Side-chain substitutions in a minibinder for a bacterial GTP pyrophosphokinase

The starting design was a 66-residue minibinder that laid two helices against a largely helical face of its target, a GTP pyrophosphokinase from unclassified bacteria. No experimental measurements were used, and all structures and binding effects are computational predictions.

Target sequence: MSQYLHKAITIACEAHQGQFSINGEPYILHPLRLLIKAKSNEERIIAILHDVIEKTNISLADLKNKGFDQNIISSIDSLSRRRSESYIEYIERLMQNKISVKIKLLDLADNIKIHSENNDNGIYDAKIIQYKNALKQIRSK

Starting binder sequence: SKEEILAEYLNKKEELRQAKELLEDVKNSKEDEGDLEKARIPRNHTDAVEEVEERAYEKFKREMAQ

The predicted pose of the binder on its target:
Amino acid sequence: MSQYLHKAITIACEAHQGQFSINGEPYILHPLRLLIKAKSNEERIIAILHDVIEKTNISLADLKNKGFDQNIISSIDSLSRRRSESYIEYIERLMQNKISVKIKLLDLADNIKIHSENNDNGIYDAKIIQYKNALKQIRSK
Amino acid sequence: SKEEILAEYLNKKEELRQAKELLEDVKNSKEDEGDLEKARIPRNHTDAVEEVEERAYEKFKREMAQ
């Protein structure tokens, strides 16, 4: 299990190379922060990889070929928004996977913090509201 | 407030310390030693984290001076 955590970190670091968050920091720091806060080894692997499908050229098939368990692959798939989904539909779908919900809560908290810290003149108000509404949607269950 | 600025800086400093530790653990993993070309990729991120540490400290200093 620990060997797959190191493999996941390596994959994420390579895949996110050259990407930046809205605060100008290397994008990899976002999934690293989620990994640090996650509890189990499985949750940590899902956290570090949670955006690679959505933000990079890595596919679910690539992750399967790297030997990740099917439950990890389906959790990452669950966390990846489809082009045809509204954000509300996306959150409703991922709520069917308990591990994905845990990771999404960490993801929403980090995004709210980063966007709030960089929200001079309200440029990110709509995104912050969207994230906060997602939290309410998850917690209403 | 100055207490909130300090707390935020200390929290970020600790997160960056843990991120560096994770990246170093990956680099030094015995299971990755047999695959040396793959291990080269994570090295660049340690330097990037150190740059973020420097910028965080400079931001903290500026905010405390206000």
């Amino acid at each position: 299990m620990s060997q797959y955590l190191h493999k996941a970190i390596t994959i994420a670091c390579e895949a996110h190379q050259g990407q930046f968050s809205i605060n100008g920091e290397p994008y990899i720091l976002h999934p690293l922060r989620l990994l640090i806060k996650a509890k189990s080894n499985e949750e940590r692997i899902i956290a570090i990889l949670h955006d690679v499908i959505e933000k990079t050229n890595i596919s679910l098939a690539d992750l399967k070929n790297k030997g990740f368990d099917q439950n990890i692959i389906s959790s990452i798939d669950s966390l990846s928004r489809r082009r045809s989904e509204s954000y509300i539909e996306y959150i409703e779908r991922l709520m069917q996977n308990k591990i994905s919900v845990k990771i999404k809560l960490l993801d929403l908290a980090d995004n709210i913090k980063i966007h709030s810290e960089n929200n001079d003149n309200g440029i990110y108000d709509a995104k912050i509201i969207q994230y906060k509404n997602a939290l309410k949607q998850i917690r209403s269950k | 407030s100055k207490e909130e600025i300090l707390a935020e800086y200390l929290n970020k400093k600790e997160e960056l310390r843990q991120a560096k530790e994770l990246l170093e653990d990956v680099k030094n993993s015995k299971e990755d030693e047999g695959d040396l070309e793959k291990a080269r990729i994570p090295r660049n991120h340690t330097d990037a984290v150190e740059e973020v540490e420097e910028r965080a400290y400079e931001k903290f200093k500026r905010e405390m001076a206000q």

The binder's first helix rested L16, L22, L23 and V26 on a mostly nonpolar target surface that included I9, L29, L32, L35 and I36, while its E8, K12 and E15 formed salt bridges with target K113, E25 and K37, respectively. From the second helix, H45 hydrogen-bonded to the backbone of target C13, and V52 lay against target E25 and L29. Each trial altered the current lead, initially this design.

Trial 1 introduced V26->N + K30->H. V26 had rested on target H6 and I9, whereas K30 had no steady partner. The variant's affinity was estimated to be far below that of the current lead. N26 hydrogen-bonded to target H6 and T10, H30 made no lasting contact, and binder E15 left target R33. These contacts did not explain so large a loss, and neither substitution could be blamed alone.

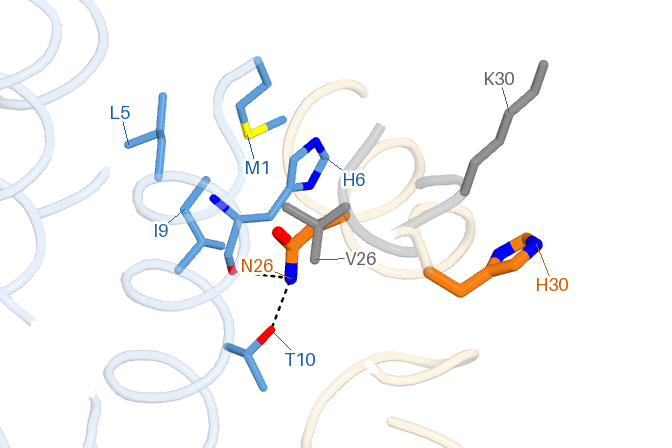
V26->N + K30->H near target H6, I9 and T10, with old side chains gray, new ones orange and target residues blue. Here and below, any dashes link polar atoms that lie close in one sampled model; the text counts only contacts that most of the models share.

Trial 2 combined L22->Y, at a leucine touching target L35 and I36, with E31->F, at a position without steady contacts. The pair yielded a predicted binder equivalent to the current lead and was not retained. Y22 kept the leucine's partners and added target M1 and I9, while F31 reached target Q3 and H6. The site apparently had room for aromatic rings without rewarding them.

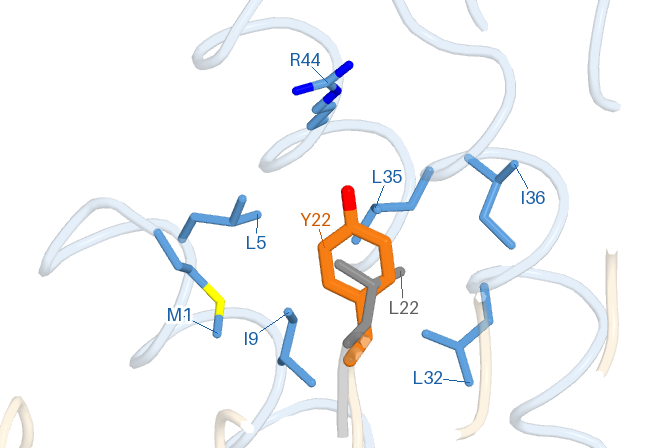
L22->Y among target M1, I9, L32, L35 and I36.

Trial 3 made P42->H in the second helix, where the proline had no steady target contact. Once it was introduced, the design became a tighter binder in the model and took over as the current lead. H42 settled against target T10 and C13. Binder A19 and L22 gained contact with target L32, although binder S29 lost its hydrogen bond to target H6. The ring probably covered unused surface, and removing a proline may also have steadied the helix.

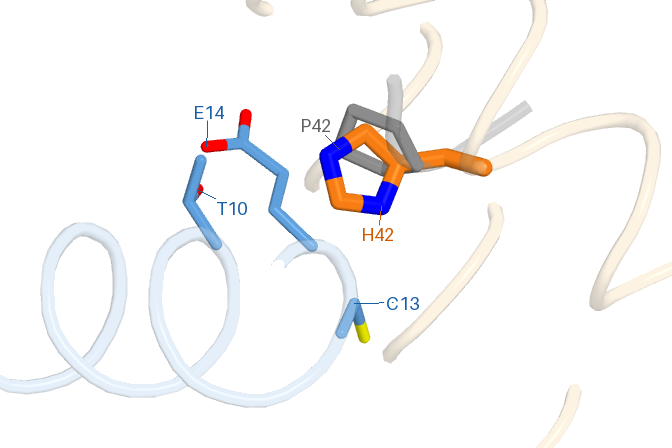
P42->H beside target T10, C13 and E14.

Trial 4 tested K12->Y, replacing the lysine paired with target E25. The variant was predicted to engage the target much less strongly than the current lead did. Y12 still hydrogen-bonded to that glutamate, which suggested that a neutral donor could not stand in for a positive charge.

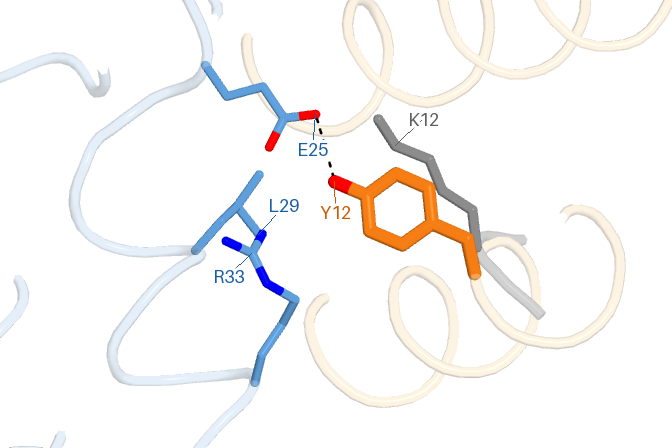
K12->Y with target E25, L29 and R33.

Trial 5 joined A19->G + D25->L, at residues touching target L32 and M1, respectively. Together they sharply lowered the computed affinity. G19 only grazed target L32 and I36, L25 stayed on target M1 and gained a backbone hydrogen bond to target H6, and the salt bridges of binder E8 and E15 disappeared. Glycine may have loosened both helix and packing, but its effect was not isolated.

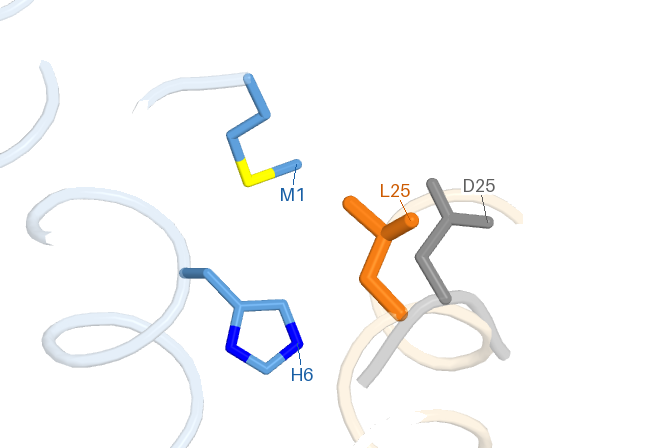
D25->L next to target M1 and H6.

Trial 6 applied L22->E to a leucine now resting on target L32. The substitution was predicted to disfavor complex formation strongly. No reliable binding arrangement emerged. Burying a carboxylate among nonpolar side chains was probably costly in a place that had accommodated both leucine and tyrosine.

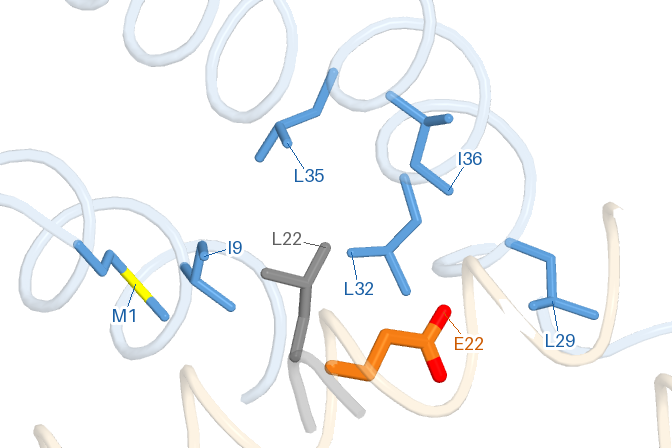
L22->E overlaid on the earlier pose, near target L32, L35 and I36.

Trial 7 paired V26->M + V52->K. V26 lay against target H6, I9 and T10, and V52 against target E25 and L29. The estimated affinity fell far short of the current lead's. The variant could not be placed with confidence, so new contacts were unknown. Either long side chain might have crowded a space suited to a compact one.

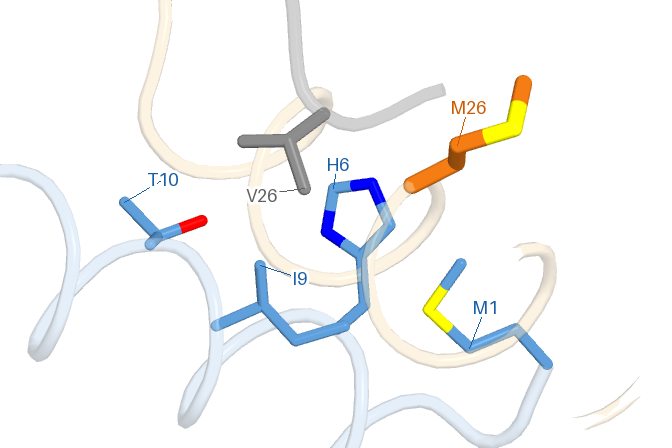
V26->M overlaid on the earlier pose, near target H6, I9 and T10.

Trial 8 introduced V26->N + E54->K, replacing the same valine on target H6, I9 and T10 and a glutamate with no steady partner. This yielded a tighter predicted binder, which became the current lead. N26 hydrogen-bonded to target T10 and to both the side chain and backbone of target H6, while K54 remained unengaged. Binder L22 regained target L35 and I36. An amide plausibly suited this polar edge, yet it had made the same bonds in trial 1. The difference could have come from the accompanying substitution or from the presence of H42.

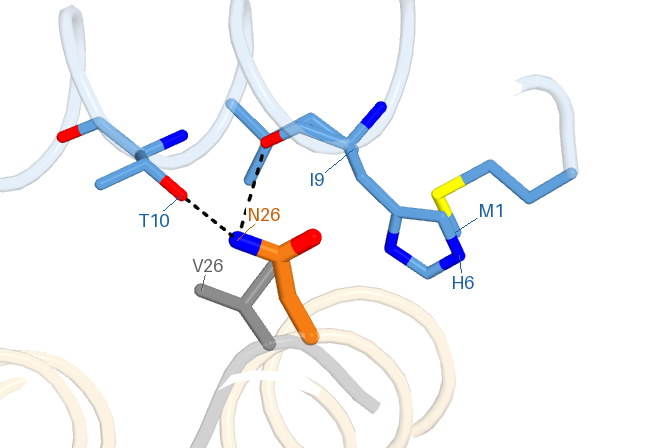
V26->N with target H6, I9 and T10.

Trial 9 made N11->F + E21->K, both at positions lacking steady target contacts. With these in place, the design became a weaker binder in the model. Neither new residue found a partner, but binder K30 lost target T10 and binder K38 lost its salt bridge with target E14. Any effect was presumably indirect.

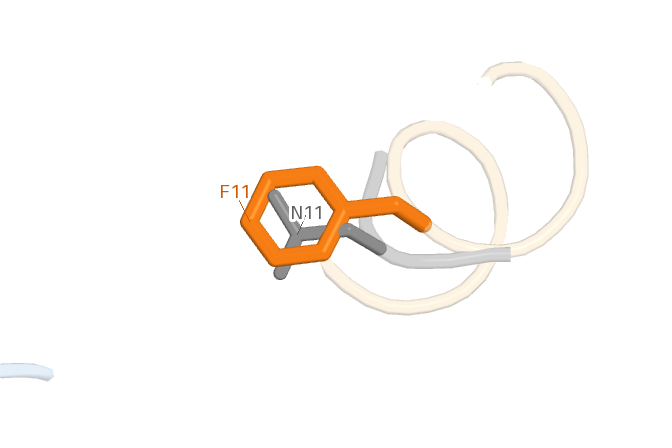
N11->F, with no target residue close enough to be drawn.

Trial 10 combined E8->Y + H42->N. E8 had paired with target K113 while lying near the like charge of target E117, and H42 had covered target T10 and C13. Modelled engagement was far weaker than for the current lead. Y8 hydrogen-bonded to target E117, but N42 held no partner, and binder N26 lost its bond to the backbone of target H6. Either substitution could have been responsible.

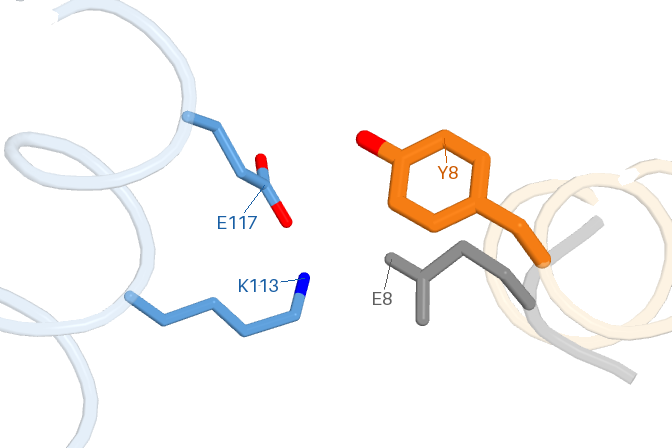
E8->Y between target K113 and E117.

Trial 11 tested R55->F at a second-helix position with no steady target contact. It greatly lowered the predicted affinity. F55 also stayed unengaged, while binder K30 and H42 lost target T10 and the bridge from binder K38 to target E14 broke. Local contacts offered no explanation, though the arginine may have supported the binder's fold or charge balance.

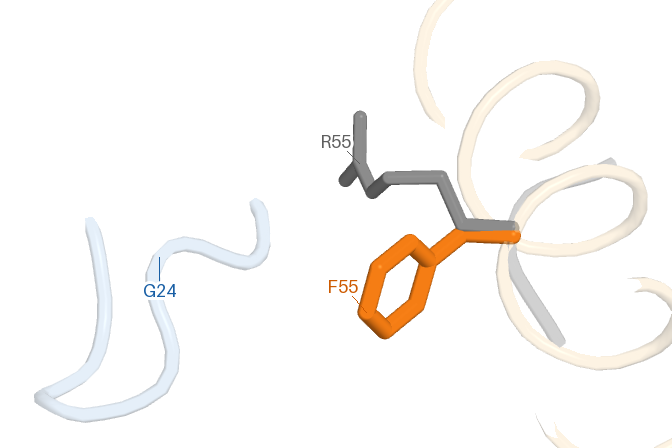
R55->F near target G24.

Trial 12 introduced L23->Y + A48->V, at residues resting on target L32 and P26, respectively. The pair was expected to weigh heavily against complex formation. No dependable pose was found. Both substitutions added bulk, so either may have overfilled a close fit.

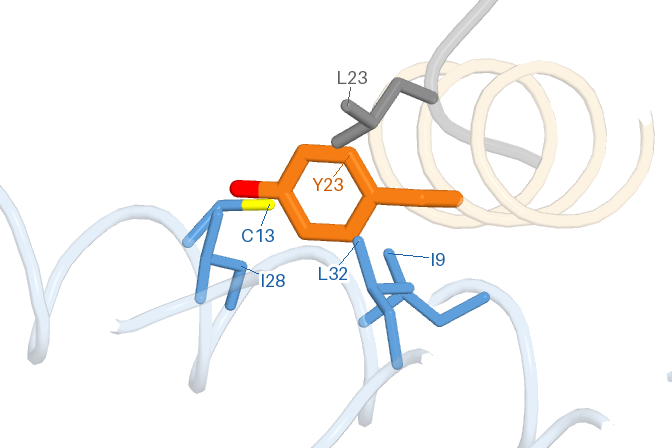
L23->Y overlaid on the earlier pose, near target I9, C13, I28 and L32.

Trial 13 made E8->R, reversing the charge that faced target K113 and E117. The estimated affinity was close to that of the current lead, which was kept. R8 found no steady partner, and the bridge from binder E15 to target K37 also lapsed. These outlying ion pairs therefore seemed to contribute little overall.

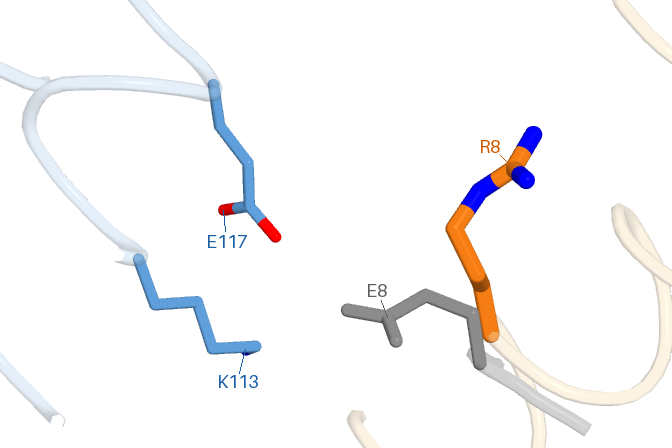
E8->R near target K113 and E117.

Trial 14 paired L23->I + V52->A, altering the contact with target L32 and that with target E25 and L29. The result was a much looser predicted binder, with no trustworthy placement on the target. Although both residues remained nonpolar, altered branching or lost volume may have spoiled the fit.

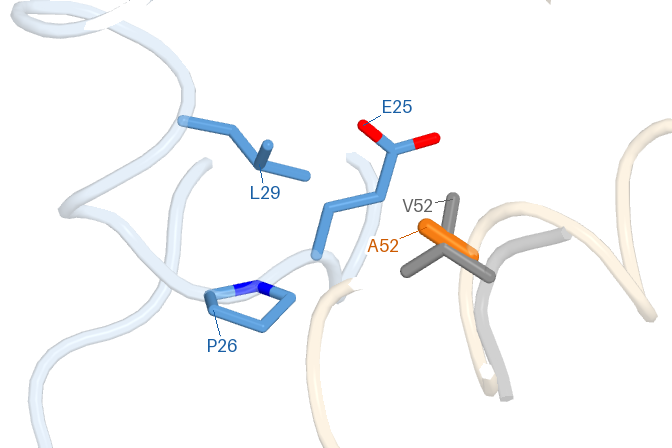
V52->A overlaid on the earlier pose, near target E25, P26 and L29.

Trial 15 applied D25->E to an aspartate that only brushed target M1 and H6. The design became neither a tighter nor a weaker binder in the model, and the substitution was not retained. The longer glutamate leaned on both target residues, but such peripheral contact apparently added little.

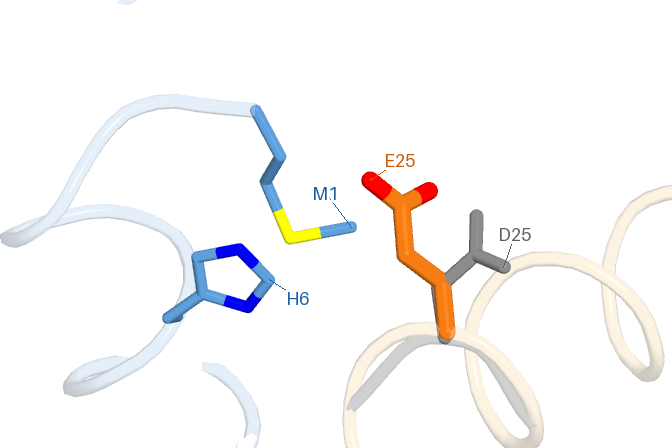
D25->E beside target M1 and H6.

Trial 16 tested H42->N alone, removing the ring from target T10 and C13. The variant was computed to engage the target far less strongly than the current lead did. N42 made no lasting contact and the binder shifted, losing the bond from its N26 to the backbone of target H6 and the bridge from its K38 to target E14. The histidine thus appeared to anchor its neighbors, and its removal could by itself account for trial 10.

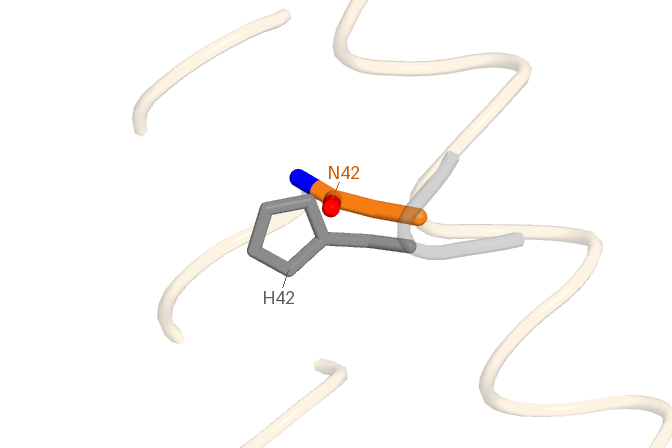
H42->N with the old binder overlaid on the new pose and no target residue close enough to be drawn.

The best design was that of trial 8, carrying P42->H + V26->N + E54->K. It had a confidently modelled interface and was predicted to bind far better than the starting design.

Final binder sequence: SKEEILAEYLNKKEELRQAKELLEDNKNSKEDEGDLEKARIHRNHTDAVEEVEKRAYEKFKREMAQ

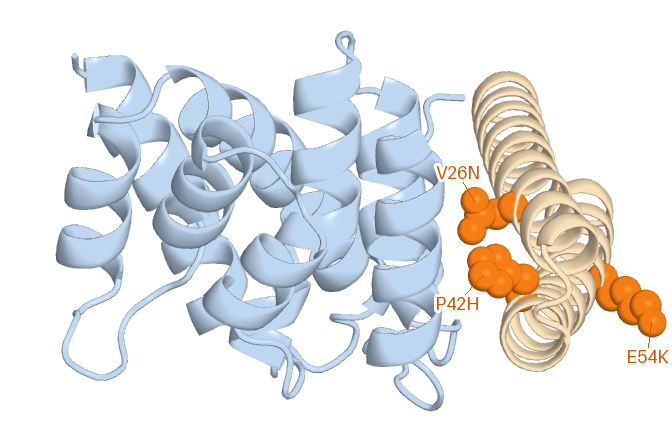
The final complex, with the target pale blue, the binder pale orange and side chains differing from the start as orange spheres.

The predictions favored a binder that covered target L29, L32, L35 and I36 with closely fitted nonpolar residues: leucines at 16 and 23, alanine at 19, valine at 52, and leucine or possibly tyrosine at 22. The clearest individual preferences were for histidine at binder position 42, against target T10 and C13, and lysine at 12, opposite target E25. Binder H45 and A48 completed the second helix's contact, though neither was tested alone, and asparagine at 26 suited target H6 and T10 with a benefit that was never isolated. Binder positions 8 and 25 allowed some latitude. The predictions argued against an acid at 22, against replacing R55 with phenylalanine despite its lack of contacts and, more tentatively, against glycine at 19 or reshaping the side chains at 23, 48 and 52.